User: What surface does this nanobody cover on its target, a DUF3253 domain-containing protein from Acetobacteraceae?

Target: MTSPSNADLSAEILRLATEAGPGKSISPSDVAQALAPPNQETDEKELWRGLLNRVRKVALALQAEGRIDILRKGKPVPAEEVRGVIRLRIRETA

Starting nanobody: EVQLLESGGGEVQPGGSLRLSCAASGFTTSEASMSWYRQAPGKQREWVSHIFSTGSTEYAESVKGRFTISRDNAKNTLYLQMSSLRAEDTAVYYCARPRLKDGRLESVWGQGTLVTVKP

The two are predicted to dock like this:
């Protein structure tokens, strides 16, 4: 039994953001739900809940690498302004 | 377009084995997380197993040690190797992967393949 790695999180962010396209965005919740299938047992930790903070951290790393933008209210924001409700969008430039 | 096609279902005796296949098109299986689900008559669809894009796997408690999820990237195919089958494993088995449609996360499903474990 394993949980997703940071590499899994990074790959899924990029896959979903690319699928959405540069004109649209995705949420950290979209990423977490795609990676954490529903748990049928109530005594296991809720994997997707714990993923939200990790998705945000991996998203910050991807933004620093120039791979995505993190958006608040539809506008890209620098890392120090990332808080609250955010969205993620693929960057086209290499 | 993304499409999934399950096969390999059939009738088997208790304790037997089957391998299910899920042929994918419209995407590369190595680039996406993928899952197996099942639905017994009159019951809700339940999660069985998951494989991450990196190759890491997870299993529902009811199938751990008996089922193995895998994929063959050269054939673009997801597999579920089932062994030590029991009557309660009788169900239609589906493969699935997440996608975005109109900005909403949803699953792409195959048509299903029936597994019947005879008493």

Advisor: It covers a helical face of the target, from Ala7 to Ala20 and from Asp30 to Leu35, plus neighbouring loops. Charged side chains lie there among leucines and alanines. Numbering is sequential along each chain, with no antibody scheme. Every structure and change in binding described here is computed rather than measured.

User: The first step changes binder glutamate 58, a CDR2 residue resting on target Thr2, to tyrosine. Does binding survive intact?

Advisor: Yes, predicted binding is about the same, so the starting sequence remains the working design. The ring reaches target Thr2, Ser3 and Pro4. Other contacts come and go across the interface, and the gains and losses may cancel.

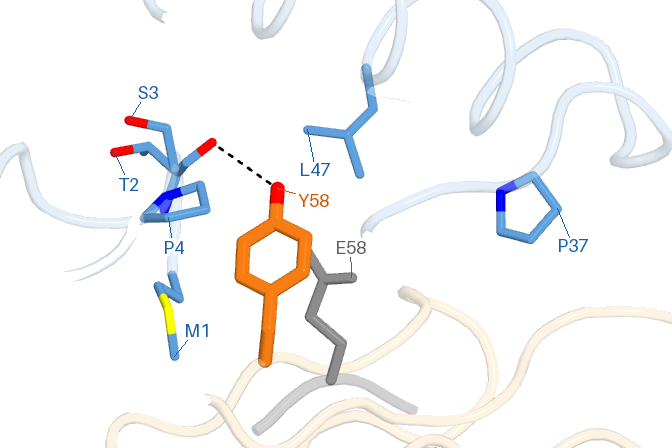
Glutamate 58 to tyrosine near target Thr2, Ser3 and Pro4, with the old side chain gray, the new one orange and target residues blue. Dashes in these pictures mark polar contacts in a single prediction; only those that persist from model to model count as bonds in the text.

User: In CDR3, Leu100 touches target Leu16, Ala20 and Ile26, and its backbone hydrogen-bonds to Glu19. How does leucine 100 to isoleucine affect the thermodynamic favourability of binding?

Advisor: It goes up in the prediction, and Ile100 joins the working design. It keeps those contacts and adds target Asp30, while binder Ser33 gains a hydrogen bond to target Glu12. Isoleucine branches closer to the backbone, which may fit this largely hydrophobic patch better.

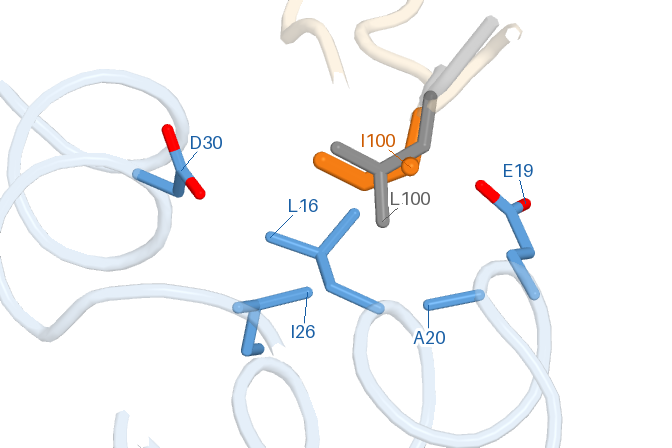
Leucine 100 to isoleucine among target Leu16, Glu19, Ala20, Ile26 and Asp30.

User: The backbone of CDR1 Glu31 hydrogen-bonds to target Arg15. Should glutamate 31 to aspartate be considered a gain-of-binding variant?

Advisor: No, it is computed to be neutral, and Glu31 stays. Aspartate only grazes target Arg15, which suggests that the hydrogen bond contributes little.

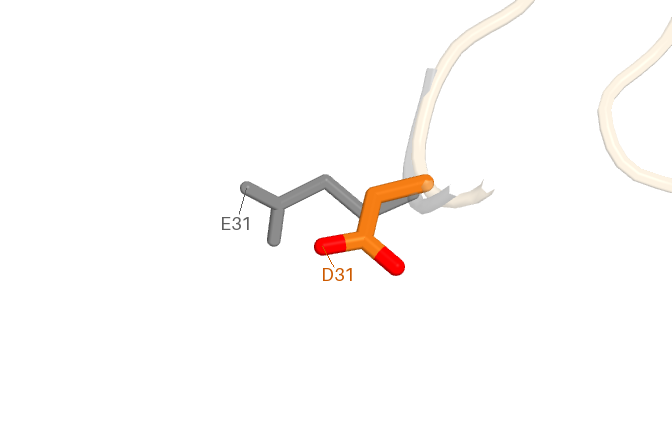
Glutamate 31 to aspartate, with no target residue near enough to draw.

User: CDR2 Thr54 sits against target Ala7 and Asp8, hydrogen-bonding to the latter. Is the threonine 54 to asparagine variant predicted to bind more strongly?

Advisor: No, it appears to bind far more weakly, so Thr54 stays. No reliable bound arrangement emerges to show new contacts. Threonine offers a hydroxyl and a methyl close to the backbone, a geometry that the longer amide probably cannot reproduce.

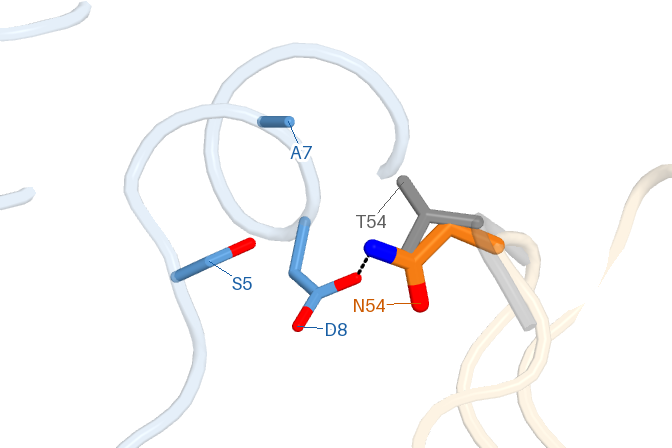
Threonine 54 to asparagine beside target Ser5, Ala7 and Asp8.

User: The next step combines alanine 32 to valine in CDR1, serine 53 to isoleucine in CDR2 and proline 98 to lysine in CDR3. Ala32 touches target Arg15, and Ser53 skims target Ala11. Pro98 meets target Ala34 and hydrogen-bonds through its backbone to Arg15. Does binding survive all three?

Advisor: Yes, and it is predicted to improve, so all three enter the working design. Val32 still touches target Arg15, Ile53 lies across target Ala11, Glu12 and Arg15, and Lys98 adds target Gln33 to proline's contacts. Binder Ile100 also settles against target Glu19. Fuller coverage of the helices plausibly helps, but no single substitution can take the credit.

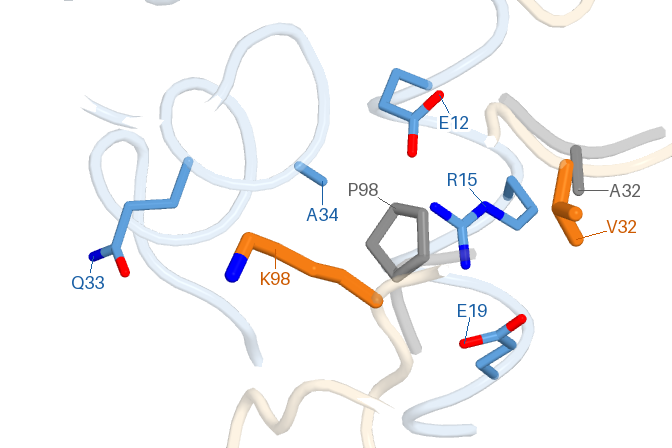
Proline 98 to lysine and alanine 32 to valine, with target Glu12, Arg15, Glu19, Gln33 and Ala34.

User: CDR3 Asp102 has no lasting contact with the target. What does aspartate 102 to glutamine do to the favourability of binding?

Advisor: It is essentially unaffected in the model, and Asp102 stays. Glutamine finds no regular partner either, so the charge here seems to matter little.

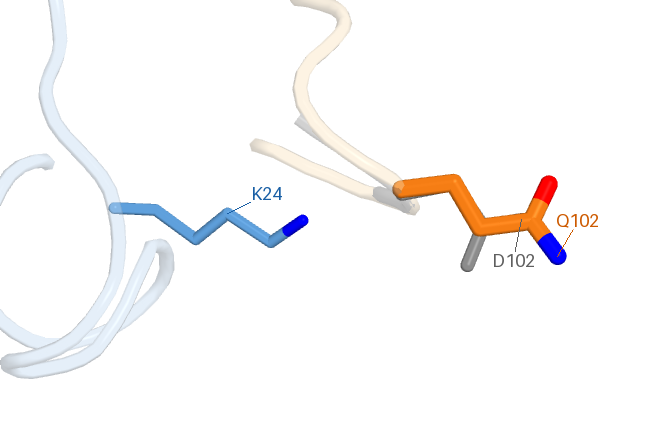
Aspartate 102 to glutamine near target Lys24.

User: Consider serine 56 to tyrosine in CDR2, with arginine 97 to lysine and isoleucine 100 to valine in CDR3. Ser56 brushes target Asp8, Arg97 forms a salt bridge with target Glu19 near Arg15, and Ile100 occupies the patch around target Leu16. Is this a gain-of-binding variant?

Advisor: No, it is predicted to lose binding, and none is kept. Tyr56 reaches target Thr2, but Lys97 loses the salt bridge while staying near the like charge of target Arg15. Val100 no longer rests against target Glu19 or Asp30, though its backbone hydrogen bond persists, and binder Lys98 and Leu105 both lose target Gln33. The shorter CDR3 side chains may be responsible, but the effects are not separated.

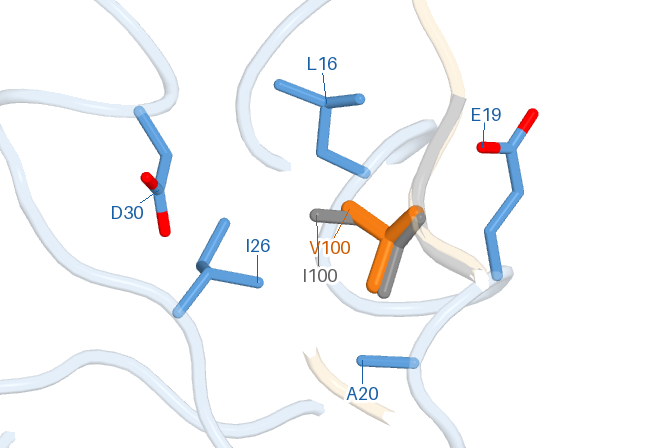
Isoleucine 100 to valine among target Leu16, Glu19, Ala20, Ile26 and Asp30.

User: Now take binder glutamate 31 to arginine, glutamate 58 to glutamine and lysine 98 to histidine. In the working design, Glu31 hardly reaches target Arg15, Glu58 touches target Thr2 and bonds to its backbone, and Lys98 contacts target Arg15, Gln33 and Ala34. Is stronger binding predicted?

Advisor: No, it appears weaker, and the set is dropped. Arg31 remains peripheral, and Gln58 hydrogen-bonds to target Thr2 and the Ser3 backbone. His98 loses target Gln33, while binder Ile53 loses target Glu12. Poorer contact with the helices could outweigh the new bonding, though the responsible substitution is unclear.

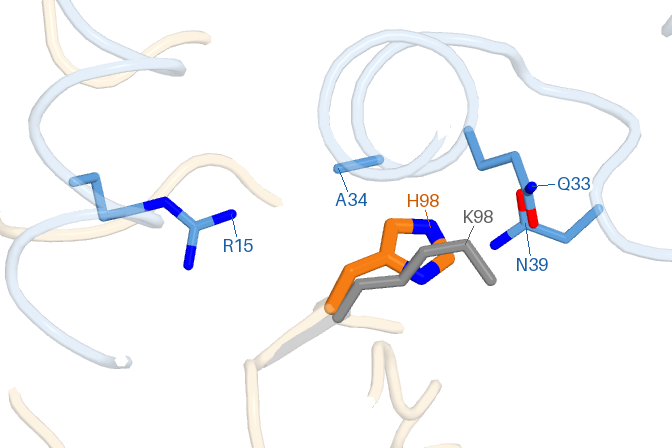
Lysine 98 to histidine with target Arg15, Gln33, Ala34 and Asn39.

User: Binder Ile100 touches target Leu16, Glu19, Ala20, Ile26 and Asp30. Does binding survive isoleucine 100 to tyrosine intact?

Advisor: No, predicted binding weakens sharply, and Ile100 stays. The nanobody cannot be placed with confidence. A site that accommodates leucine and isoleucine probably lacks room for a large ring with a polar tip.

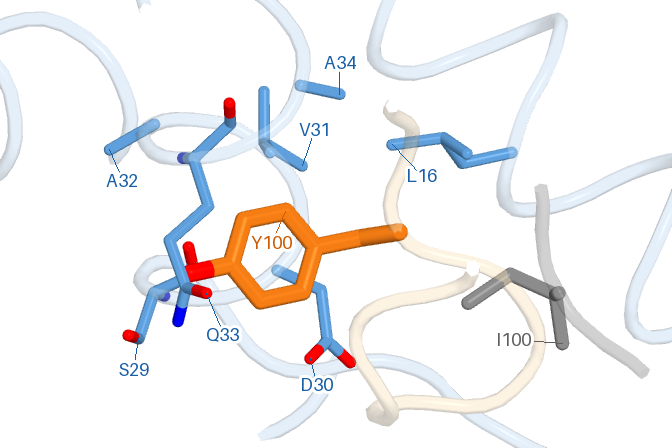
Isoleucine 100 to tyrosine, overlaid on the earlier pose near target Leu16, Asp30, Gln33 and Ala34.

User: CDR2 His50 lightly brushes target Ala34 and Leu35. How is the favourability of binding affected by histidine 50 to phenylalanine?

Advisor: It is about unchanged in the prediction, so His50 stays. Phenylalanine rests on target Leu35, a sensible hydrophobic pairing, but its neighbours shift. Binder Lys98 trades its packing on target Gln33 and Ala34 for a hydrogen bond to the Gln33 backbone, binder Leu105 gains target Ala34, and binder Ile53 loses target Glu12. The exchange seems roughly even.

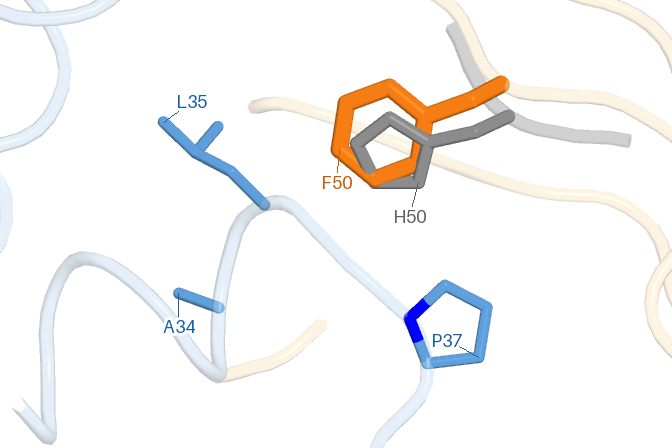
Histidine 50 to phenylalanine beside target Ala34, Leu35 and Pro37.

User: CDR3 Leu105 lies against target Asp30 and Gln33. Does leucine 105 to tyrosine count as a gain of binding?

Advisor: No, the computed loss is large, and Leu105 is retained. There is no trustworthy complex to inspect, but the rigid ring may be too bulky to lie against this helix.

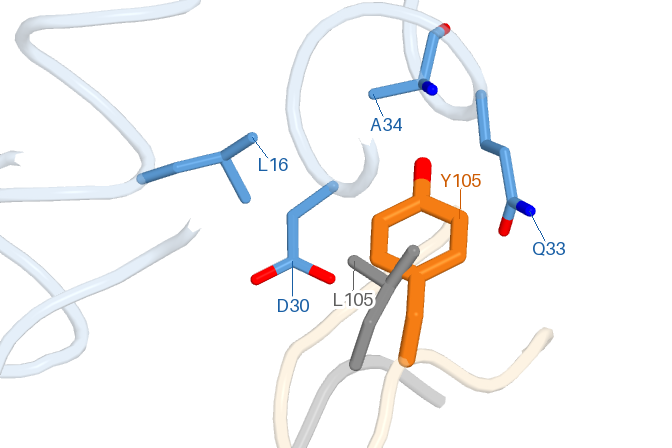
Leucine 105 to tyrosine with target Leu16, Asp30, Gln33 and Ala34.

User: Another step joins binder glutamate 31 to threonine, valine 32 to tyrosine and threonine 54 to glutamate. Glu31 grazes target Arg15, Val32 rests on it, and Thr54 meets target Ala7 and Asp8. Is this variant predicted to bind more strongly?

Advisor: No, it appears far weaker and is discarded. Its placement is too uncertain to assign contacts. Glu54 could be repelled by target Asp8, and Tyr32 could crowd target Arg15, but neither idea is tested alone.

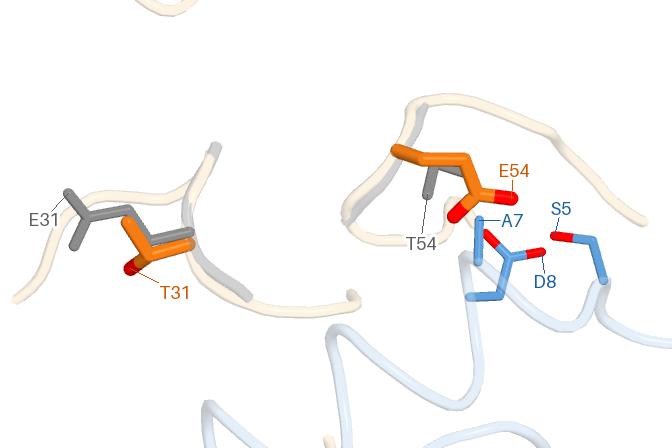
Threonine 54 to glutamate and glutamate 31 to threonine, overlaid on the earlier pose with target Ser5, Ala7 and Asp8.

User: Threonine 54 to asparagine comes up again, now in the current working design, where Thr54 still touches target Ala7 and hydrogen-bonds to Asp8. Does binding survive?

Advisor: No, it again weakens greatly in the prediction, with no dependable pose, and Thr54 stays. The same result in two backgrounds supports a local need for threonine's compact shape and hydroxyl.

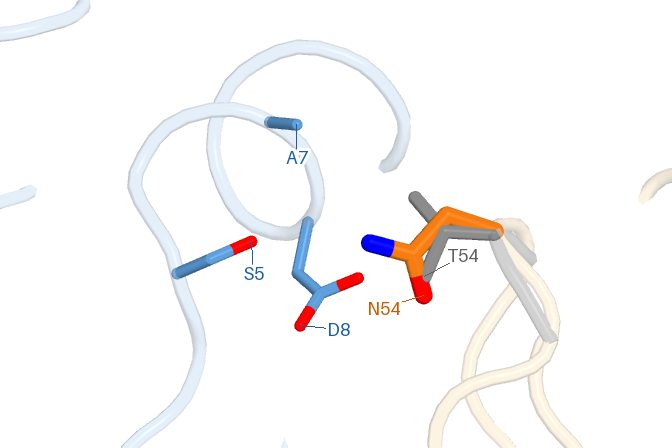
Threonine 54 to asparagine, overlaid on the earlier pose beside target Ser5, Ala7 and Asp8.

User: Binder Glu31 makes only glancing contact with target Arg15. How does glutamate 31 to serine affect the thermodynamics of binding?

Advisor: Predicted favourability holds about level, and Glu31 remains. Serine is equally marginal, and binder Ile100 loses its packing against target Glu19 without evident cost. As with aspartate, the result suggests that this side chain does little at the interface.

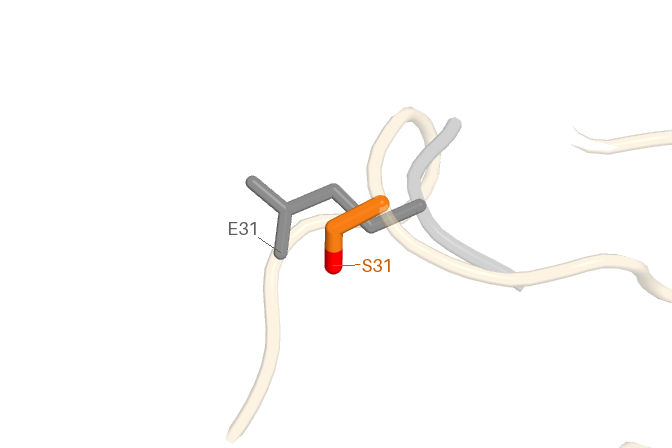
Glutamate 31 to serine, with no target residue within drawing distance.

User: Back at binder Leu105, against target Asp30 and Gln33, should leucine 105 to arginine be considered a gain-of-binding variant?

Advisor: No, it is expected to lose much of its binding, so Leu105 stays. Arginine could in principle pair with target Asp30, but no convincing complex emerges. Together with tyrosine, this suggests that the site prefers a modest aliphatic side chain to a longer, more polar one.

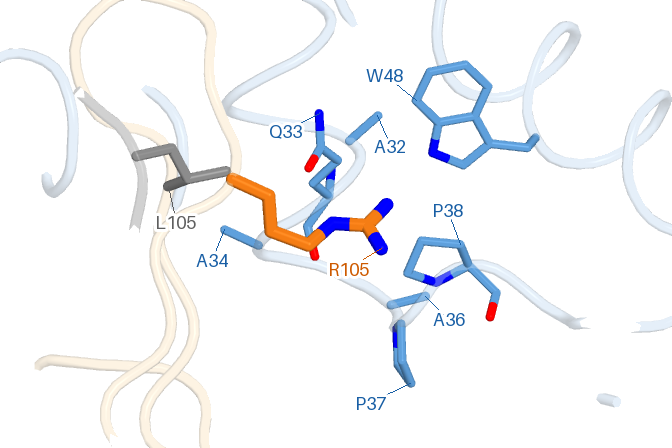
Leucine 105 to arginine, overlaid on the earlier pose near target Gln33, Ala34, Pro37 and Trp48.

User: CDR1 Ser33 hydrogen-bonds to target Glu12. Is the serine 33 to tyrosine variant predicted to bind more strongly?

Advisor: No, it appears to bind much more weakly, and Ser33 is kept. The new contacts cannot be read reliably. Tyrosine also has a hydroxyl, but carries it beyond a ring that probably does not fit here.

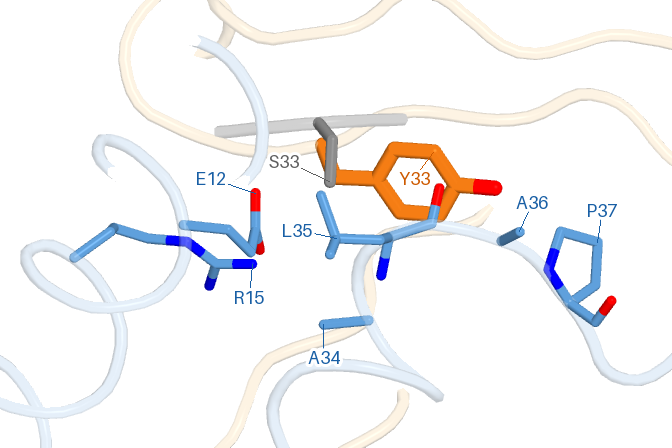
Serine 33 to tyrosine, overlaid on the earlier pose among target Glu12, Arg15, Ala34 and Leu35.

User: Binder Glu58 leans on target Thr2 and hydrogen-bonds to its backbone. Does binding survive glutamate 58 to serine intact?

Advisor: Yes, and predicted binding improves, so Ser58 enters the working design. It keeps the hydrogen bond and gives up the packing, so the contacts alone do not explain the gain. A short, neutral side chain may make that bond at a lower cost in lost water and mobility.

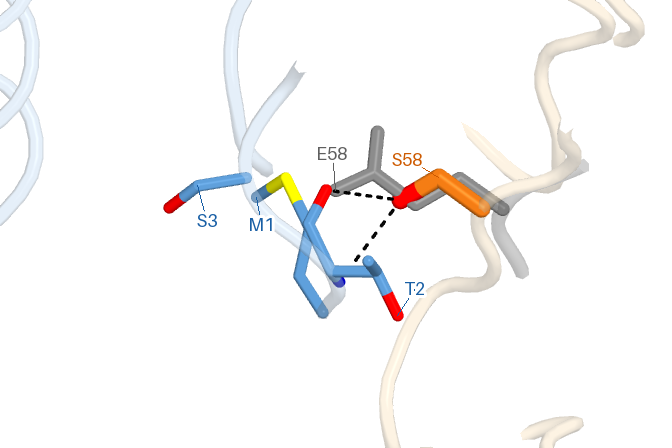
Glutamate 58 to serine beside target Met1, Thr2 and Ser3.

User: Which design comes out best overall?

Advisor: It is this one: EVQLLESGGGEVQPGGSLRLSCAASGFTTSEVSMSWYRQAPGKQREWVSHIFITGSTSYAESVKGRFTISRDNAKNTLYLQMSSLRAEDTAVYYCARKRIKDGRLESVWGQGTLVTVKP

It carries Val32, Ile53, Ser58, Lys98 and Ile100, and is predicted to bind far better than the start, with moderate confidence in the modelled interface.

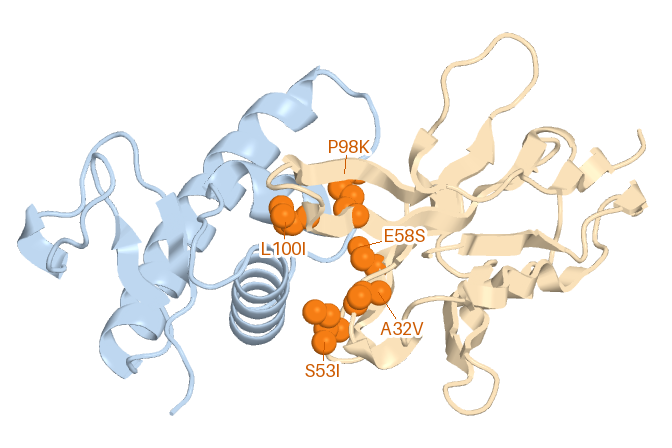
The final complex, with the target pale blue, the binder pale orange and side chains that differ from the start as orange spheres.

User: What does this target want from a binder?

Advisor: The predictions favour medium-sized aliphatic side chains against its helices: Ile100 on target Leu16, Ala20 and Ile26, and Leu105 on target Asp30 and Gln33. Binder Val32, Ile53 and Lys98 are favoured as a group. Small hydroxyl side chains suit the polar sites, with Ser33 at target Glu12, Thr54 at target Asp8 and Ser58 at the target's Thr2 backbone.

Binder Arg97 bridges to target Glu19, Phe52 covers target Pro4, Asp8 and Leu35, and framework Trp47 meets target Met1 and Asn39, though none is tested alone. The single substitutions at binder positions 31, 50 and 102 make little difference. Above all, the predictions argue against tyrosine at 33, 100 or 105, arginine at 105 and asparagine at 54, all places where a compact side chain already appears to fit.